The target was a thioredoxin from Bacillota, with the sequence: MEQVNSIPEMNAFRKNNEMLLVYFGNNTCSVCRAIMPKINSIIASYPFIKAVKIDAQKSTELSASYGVFTVPVVMLFIKGKETIREAGIISLISLEEKISRYYSLFYEGN

The starting design was a 77-residue minibinder, with the sequence: MERERERLRRELVDLAAERYPELGRDFADMLDDLAGAPPDAYDHKLDLARIMVRRNGLSEAAARTIERYAEELRRER

Co-folded model of the target and the binder:
């Protein structure tokens, strides 16, 4: 998962990716260490989703510009706009259900 | 008494389910997500719904139904 460190980089990823998953975390967060491998596993099923991570401890201005003041937070951007936001106690089942629904309707229609 | 928006939701879901049943369920869930969204997310999620109607090959009737749904949703908020 590629790390993003600045607002201009984040703007470029939002512009250049139709679906972008953004994970906010840090190295000192034990919940973050537990969740990140599971998020990586989820996105492996969705080849058209680009995933990036933001170190909220190193990139506090970037995180704050997205309203992220505590971690972990997971966001999904579709066509450059925030569409899913999960914070606090994150249900991975609920998160994947929402991702799957948008992904299927957007890419897997017949 | 059923609200007009709820009737339009059912109509759109039925049109999607004509393609196959899971598509109807997916549209139902998407429309519920749109209806529960904060007001500043409506335009974006409505634009996604329009794209999804087109990408799933739904009819002109579905396209008209989504526009009427949007009109009713804004009237309720």
């Amino acid at each position: 998962m590629e790390q993003v460190n600045s607002i201009p980089e984040m703007n470029a990823f939002r512009k250049n990716n139709e679906m972008l998953l953004v994970y906010f975390g840090n190295n000192t967060c034990s919940v973050c260490r537990a969740i990140m491998p599971k998020i990586n596993s989820i996105i492996a099923s969705y080849p058209f989703i680009k995933a990036v991570k933001i170190d909220a401890q190193k990139s506090t201005e970037l995180s704050a510009s997205y309203g992220v003041f505590t971690v972990p937070v997971v966001m999904l951007f579709i066509k450059g706009k925030e569409t899913i936001r999960e914070a606090g106690i994150i249900s991975l089942i609920s998160l994947e259900e929402k991702i799957s629904r948008y992904y299927s309707l957007f890419y897997e229609g017949n | 008494m059923e609200r007009e928006r709820e009737r339009l939701r059912r109509e759109l879901v039925d049109l999607a389910a004509e393609r196959y049943p899971e598509l109807g369920r997916d549209f139902a869930d998407m429309l519920d997500d749109l209806a529960g969204a904060p007001p500043d997310a409506y335009d974006h999620k409505l634009d996604l719904a329009r794209i999804m109607v087109r990408r799933n090959g739904l009819s002109e009737a579905a396209a008209r139904t989504i526009e009427r749904y949007a009109e009713e949703l804004r009237r309720e908020r």

The site centred on the target's C-terminal helix, where R101 lay beside a hydrophobic patch formed by Y102, L105 and F106, and extended to I78, K79, K81 and T83 in a neighbouring hairpin. Helix 2 of the binder lay against R101, Y102 and L105, while helix 3 spanned the patch and the hairpin. All structures and outcomes described here were computed, and none was measured in a laboratory.

The first round combined F27Y, D33N and M52E. In the binder, F27 had rested on target L105, D33 had hydrogen-bonded to Y102, and M52 had covered Y102, L105 and F106. All told, the variant was predicted to bind more weakly, and it could not be placed reliably on the target. Burying a carboxylate in the hydrophobic patch was a plausible cause, although the changes were not separated. The starting design remained the parent sequence, meaning the best so far and the basis for the next round.

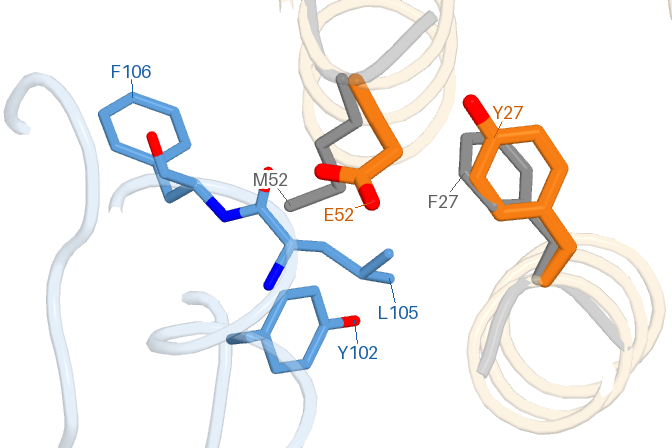
M52E and F27Y overlaid on the parent pose, with old side chains in gray, new ones in orange, and target Y102, L105 and F106 in blue. These views use one predicted model apiece and draw its polar contacts as dashes; a bond that most other predictions lack is treated as absent in the text.

Round 2 made the change D29E, lengthening a helix 2 residue that formed a salt bridge with target R101. The variant was modelled as binding about as well and was not retained. Glutamate kept both the packing and the salt bridge, suggesting that either acid could reach the flexible arginine.

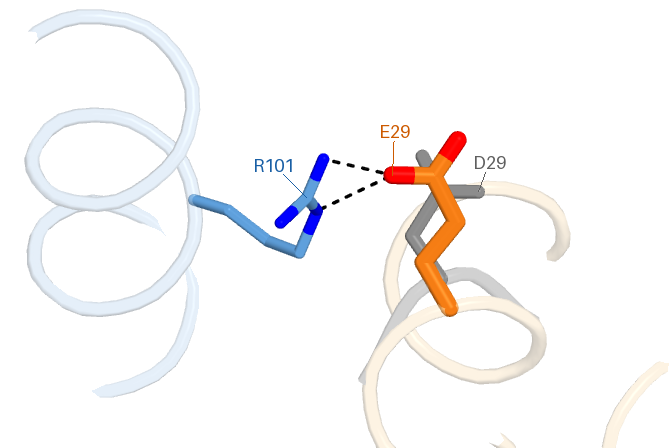
D29E beside target R101.

In round 3, D26W replaced a helix 2 aspartate that lay against target L105. Introducing it lowered predicted binding and left no well-defined complex. Despite the neighbouring leucine, this position may have been unable to accommodate a bulky, rigid ring.

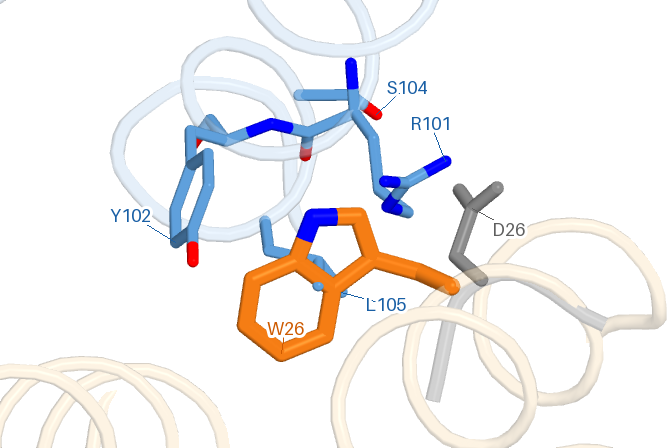
D26W overlaid on the parent pose, with target R101, Y102, S104 and L105.

Round 4 brought together D29E, M30R, I51D and M52W. Binder D29 had paired with target R101, M30 had touched L105, I51 had met K79 and F106, and M52 had spanned the patch. Overall, computed binding was weaker, and the binder's placement was uncertain. Since D29E alone had been tolerated, the new charges at hydrophobic positions or the added bulk at 52 were likelier causes.

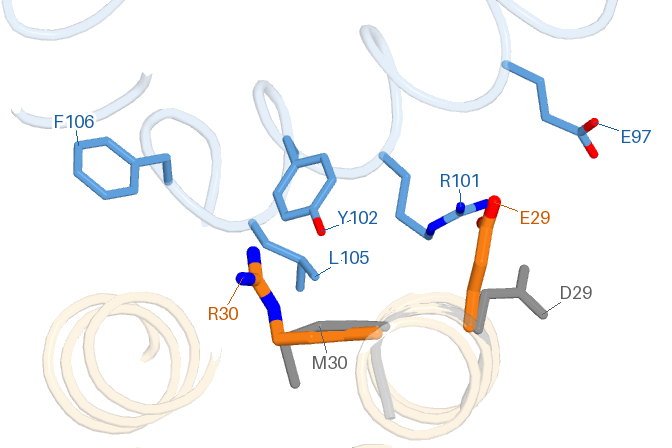
M30R and D29E overlaid on the parent pose, with target E97, R101, Y102, L105 and F106.

Round 5 returned to the aspartate beside target L105 with D26Q. This variant was predicted to bind better and became the parent sequence. Glutamine kept the L105 contact, while binder D29 lost its salt bridge to R101, so the contacts did not explain the gain. A neutral, flexible amide may have suited the border of the patch better than either a charge or a large ring.

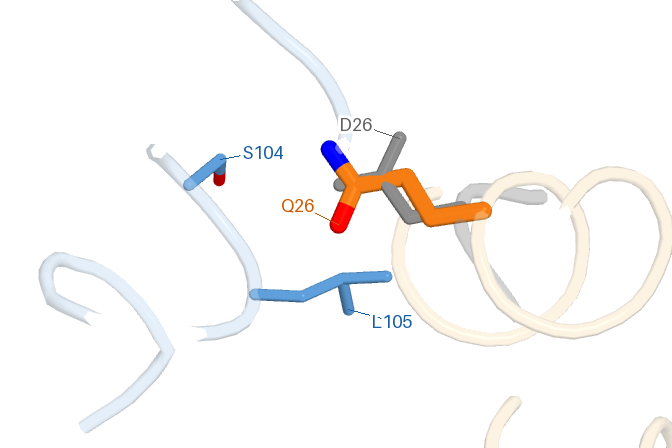
D26Q beside target S104 and L105.

Round 6 combined M1R, Q26R and F27M. Binder M1 had made no lasting contact with the target, whereas Q26 and F27 both leaned on its L105. These changes sharply lowered predicted binding, and no dependable arrangement emerged. Adding a charge and removing a ring may have disrupted the packing around L105, but no single change could be blamed.

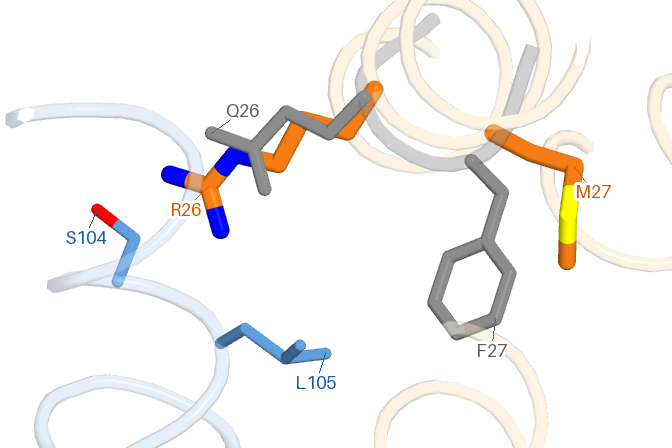
Q26R and F27M beside target S104 and L105.

In round 7, M52Q altered only the helix 3 methionine seated on target Y102, L105 and F106. The variant was expected to bind far more weakly and had no settled position on the target. Glutamine is close to methionine in length, so the loss pointed to polarity: an amide buried among hydrophobic groups gives up hydrogen bonds to water with little in return.

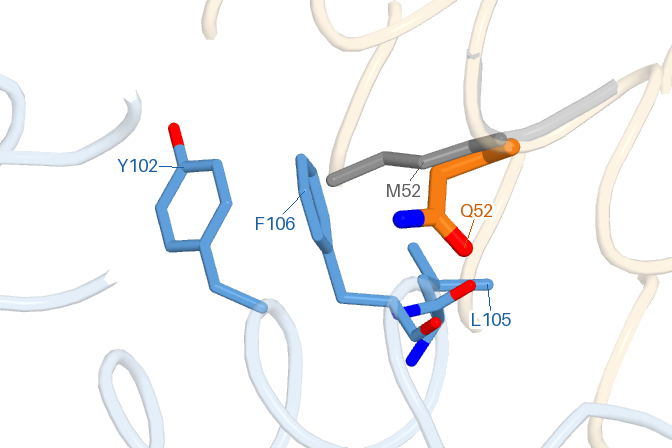
M52Q overlaid on the parent pose, with target Y102, L105 and F106.

Round 8 comprised L23I, L48R and I51V. Binder L23 had grazed target L105, L48 had nestled against I78 and Y102, and I51 had contacted K79 and F106. The variant was modelled as binding much worse, with its interface unresolved. Arginine at the hydrophobic position 48 was the most drastic change and the likeliest cause, though it was not tested alone.

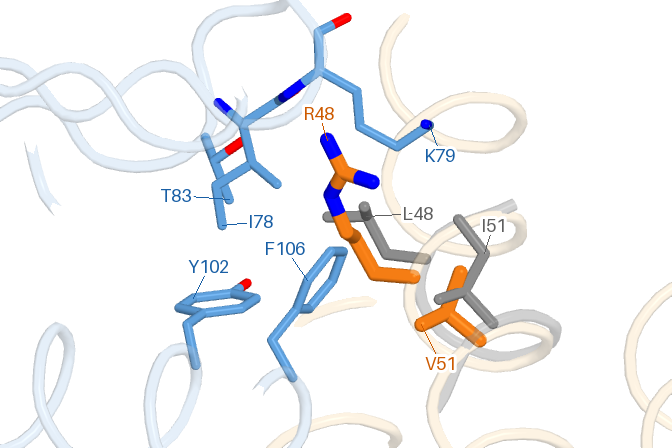
L48R and I51V overlaid on the parent pose, with target I78, K79, T83, Y102 and F106.

Round 9 tested L48F, at the same leucine against target I78 and Y102. Introducing phenylalanine greatly reduced computed binding and left the docking in doubt. Hydrophobicity alone was apparently insufficient, and the space between the target's hairpin and helix may have fitted leucine but not a larger side chain.

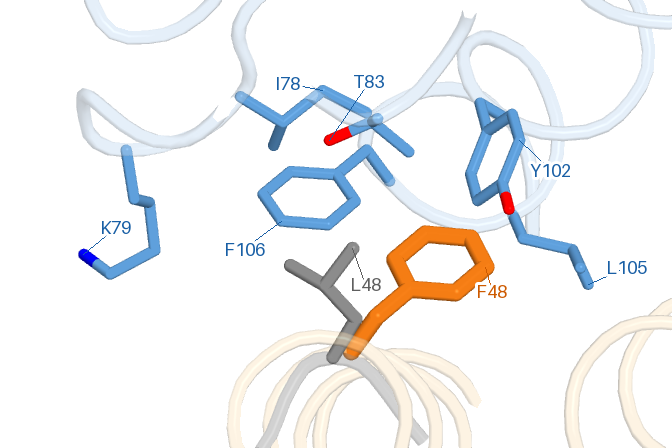
L48F overlaid on the parent pose, with target I78, K79, T83, Y102, L105 and F106.

In round 10, N56Q extended a helix 3 asparagine that had hydrogen-bonded to the backbone of target L105 and touched G109. All told, the variant was predicted to bind more strongly, and the change was carried forward. Glutamine lay against L105 and bonded to the backbone of S104, L105 and E108, while binder K45 gained a hydrogen bond to Y102. The extra methylene probably let the amide reach backbone groups exposed where the target helix ended.

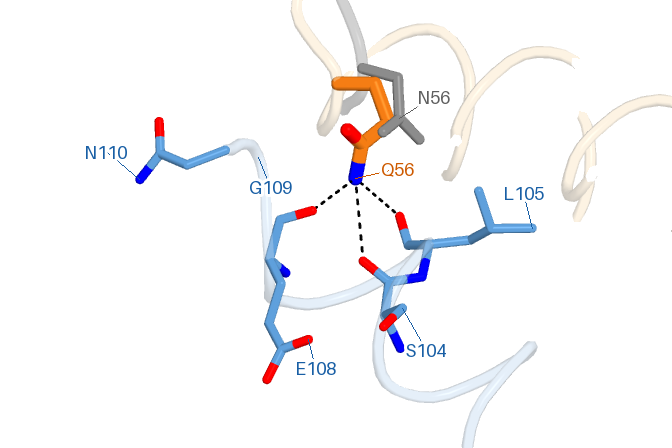
N56Q beside target S104, L105, E108, G109 and N110.

Round 11 made the change K45L, replacing the helix 3 lysine now bonded to target Y102. The variant was expected to bind better and became the parent sequence. Leucine only brushed T83 and Y102, while binder D33 exchanged its hydrogen bond to Y102 for a salt bridge with R101. The benefit may have been partly indirect, with removal of the lysine's charge freeing D33 to pair with the arginine.

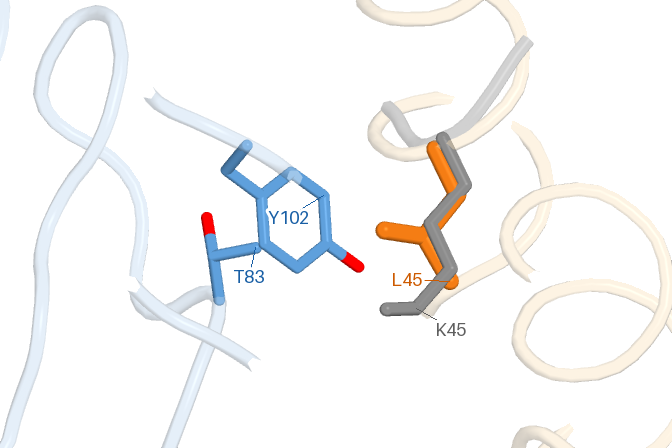
K45L beside target T83 and Y102.

Round 12 combined Q26Y, D29Q, D33Y and H44M. Binder Q26 had touched target L105 and hydrogen-bonded to S104, both aspartates had engaged R101, and H44 had rested on K81 while bonding to T83. Together the changes lowered predicted binding substantially, giving no trustworthy complex. Loss of both acids near R101 could have contributed, as could the ring at 26 or removal of the hydrogen-bonding group at 44.

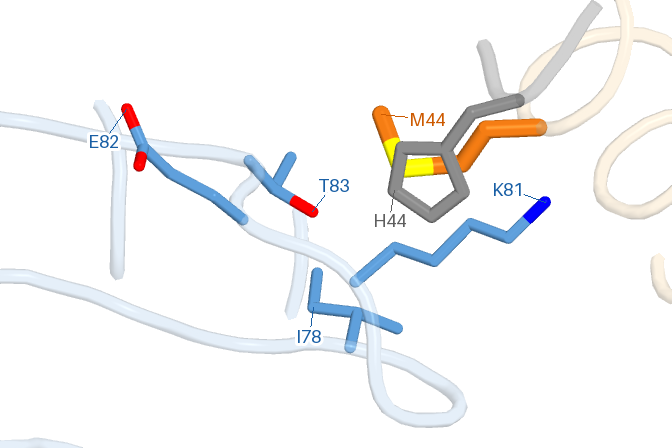
H44M overlaid on the parent pose, with target I78, K81, E82 and T83.

In round 13, H44W alone replaced the helix 3 histidine that met target K81 and T83. The variant was computed to bind far more weakly, and its orientation on the target was unclear. There were thus no reliable contacts to explain why this parent sequence did not accept tryptophan.

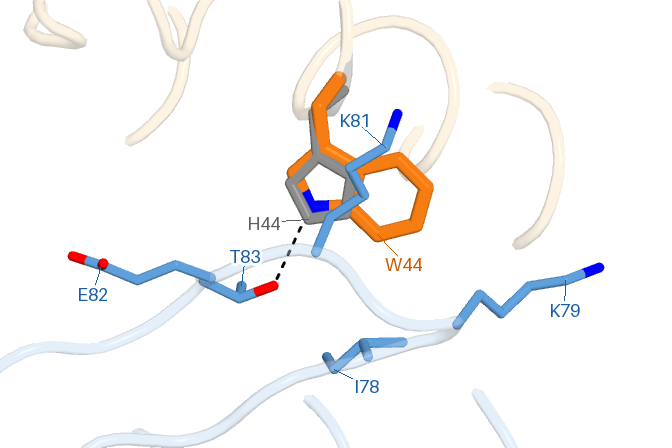
H44W beside target I78, K79, K81, E82 and T83.

Round 14 altered helix 2 through L23Q, F27W and D29E. Binder L23 had skimmed target L105, F27 had pressed against it, and D29 had touched R101 without a salt bridge. The variant was predicted to bind better, and all three changes were retained. Q23 and W27 both packed against L105, and E29 formed a salt bridge with R101. Elsewhere, binder Q26 reached R101, M30 met Y102 and D33 regained its bond to Y102, although L48 lost a contact with F106. Helix 2 appeared to sit more closely, but the credit could not be divided.

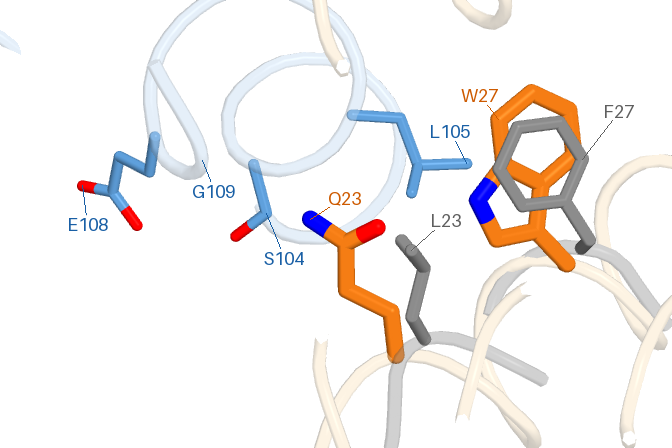
L23Q and F27W beside target S104, L105, E108 and G109.

Round 15 applied H44W to the new parent sequence, in which the histidine still contacted target K81 and T83. Introducing it left predicted binding essentially intact, and the parent sequence was kept. Tryptophan preserved the T83 hydrogen bond and spread across I78, K79 and K81. Binder Q23 gained bonds to S104 and L48 recovered F106, but I51 lost F106 and Q56 no longer packed against L105. These shifts may have cancelled out, and the contrast with round 13 suggested that tolerance of tryptophan depended on the rest of the binder.

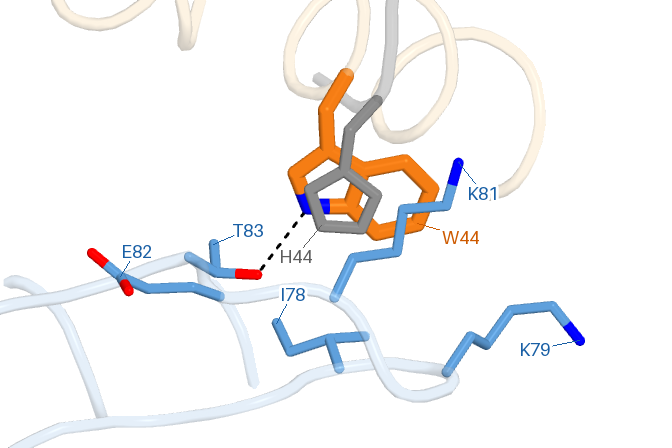
H44W in the updated parent sequence, beside target I78, K79, K81, E82 and T83.

In round 16, L46A shortened a helix 3 leucine that had no persistent contact with the target. Overall, the variant was modelled as binding far more weakly. Alanine likewise stayed clear of the target, yet binder Q23 lost its packing with L105 and D33 its bond to Y102. L46 may have supported the binder's own core, holding helix 2 in position.

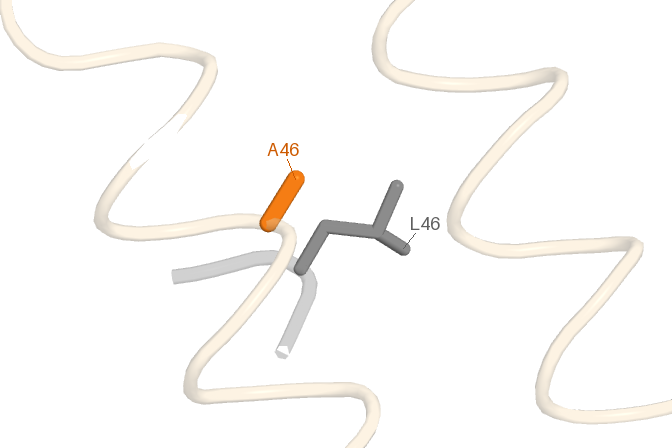
L46A, with no target residue near enough to be drawn.

Round 17 combined E2S, D40E, H44W and R64E. Only H44, against target K81 and T83, had made steady contact; the others lay in the binder's opening loop, helix 3 and helix 4. The variant was predicted to bind better and was adopted. W44 again covered I78, K79 and K81 and bonded to T83. Binder L48 gained F106 as I51 lost it, and R55 lost its salt bridge to target E18. Because H44W alone had made little difference to this parent sequence, one or more of the other changes presumably contributed, though the contacts did not show how.

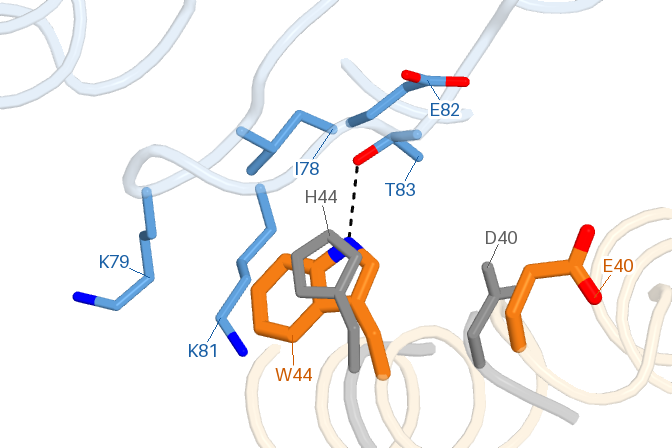
H44W and D40E, with target I78, K79, K81, E82 and T83.

This last variant was the best overall, with a confidently modelled interface and far better predicted binding than the starting design. It carried E2S, L23Q, D26Q, F27W, D29E, D40E, H44W, K45L, N56Q and R64E, giving the sequence: MSRERERLRRELVDLAAERYPEQGRQWAEMLDDLAGAPPEAYDWLLDLARIMVRRQGLSEAAAETIERYAEELRRER

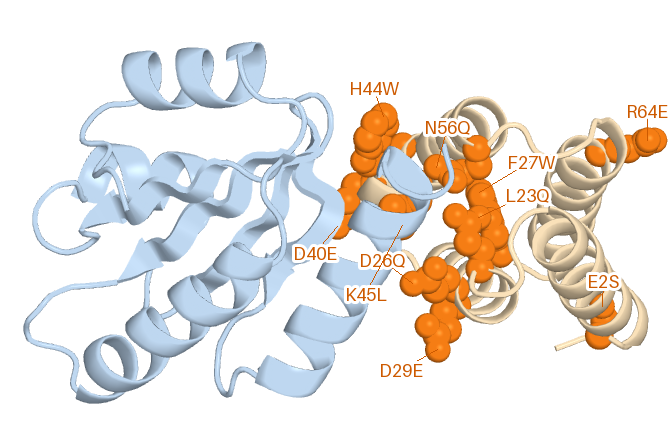
The final complex, with the target in pale blue, the binder in pale orange, and side chains that differ from the start as orange spheres.

Taken together, the predictions favored a closely fitted hydrophobic centre, with binder L48 against target I78, Y102 and F106, and M52 against L105 and F106, flanked by W27, M30, L45 and I51. Around it they favored acids at binder positions 29 and 33 facing target R101, and glutamines at 26 and 56, and perhaps 23, to combine packing against L105 with hydrogen bonds near the end of the target helix. Binder R55 also held the backbone there. Position 44 accepted a ring able to bond to target T83, though tryptophan suited only some backgrounds. The predictions argued against polar or charged residues in the centre, larger side chains at 48, bulky rings at 26, and trimming L46, which mattered even without steady contact with the target.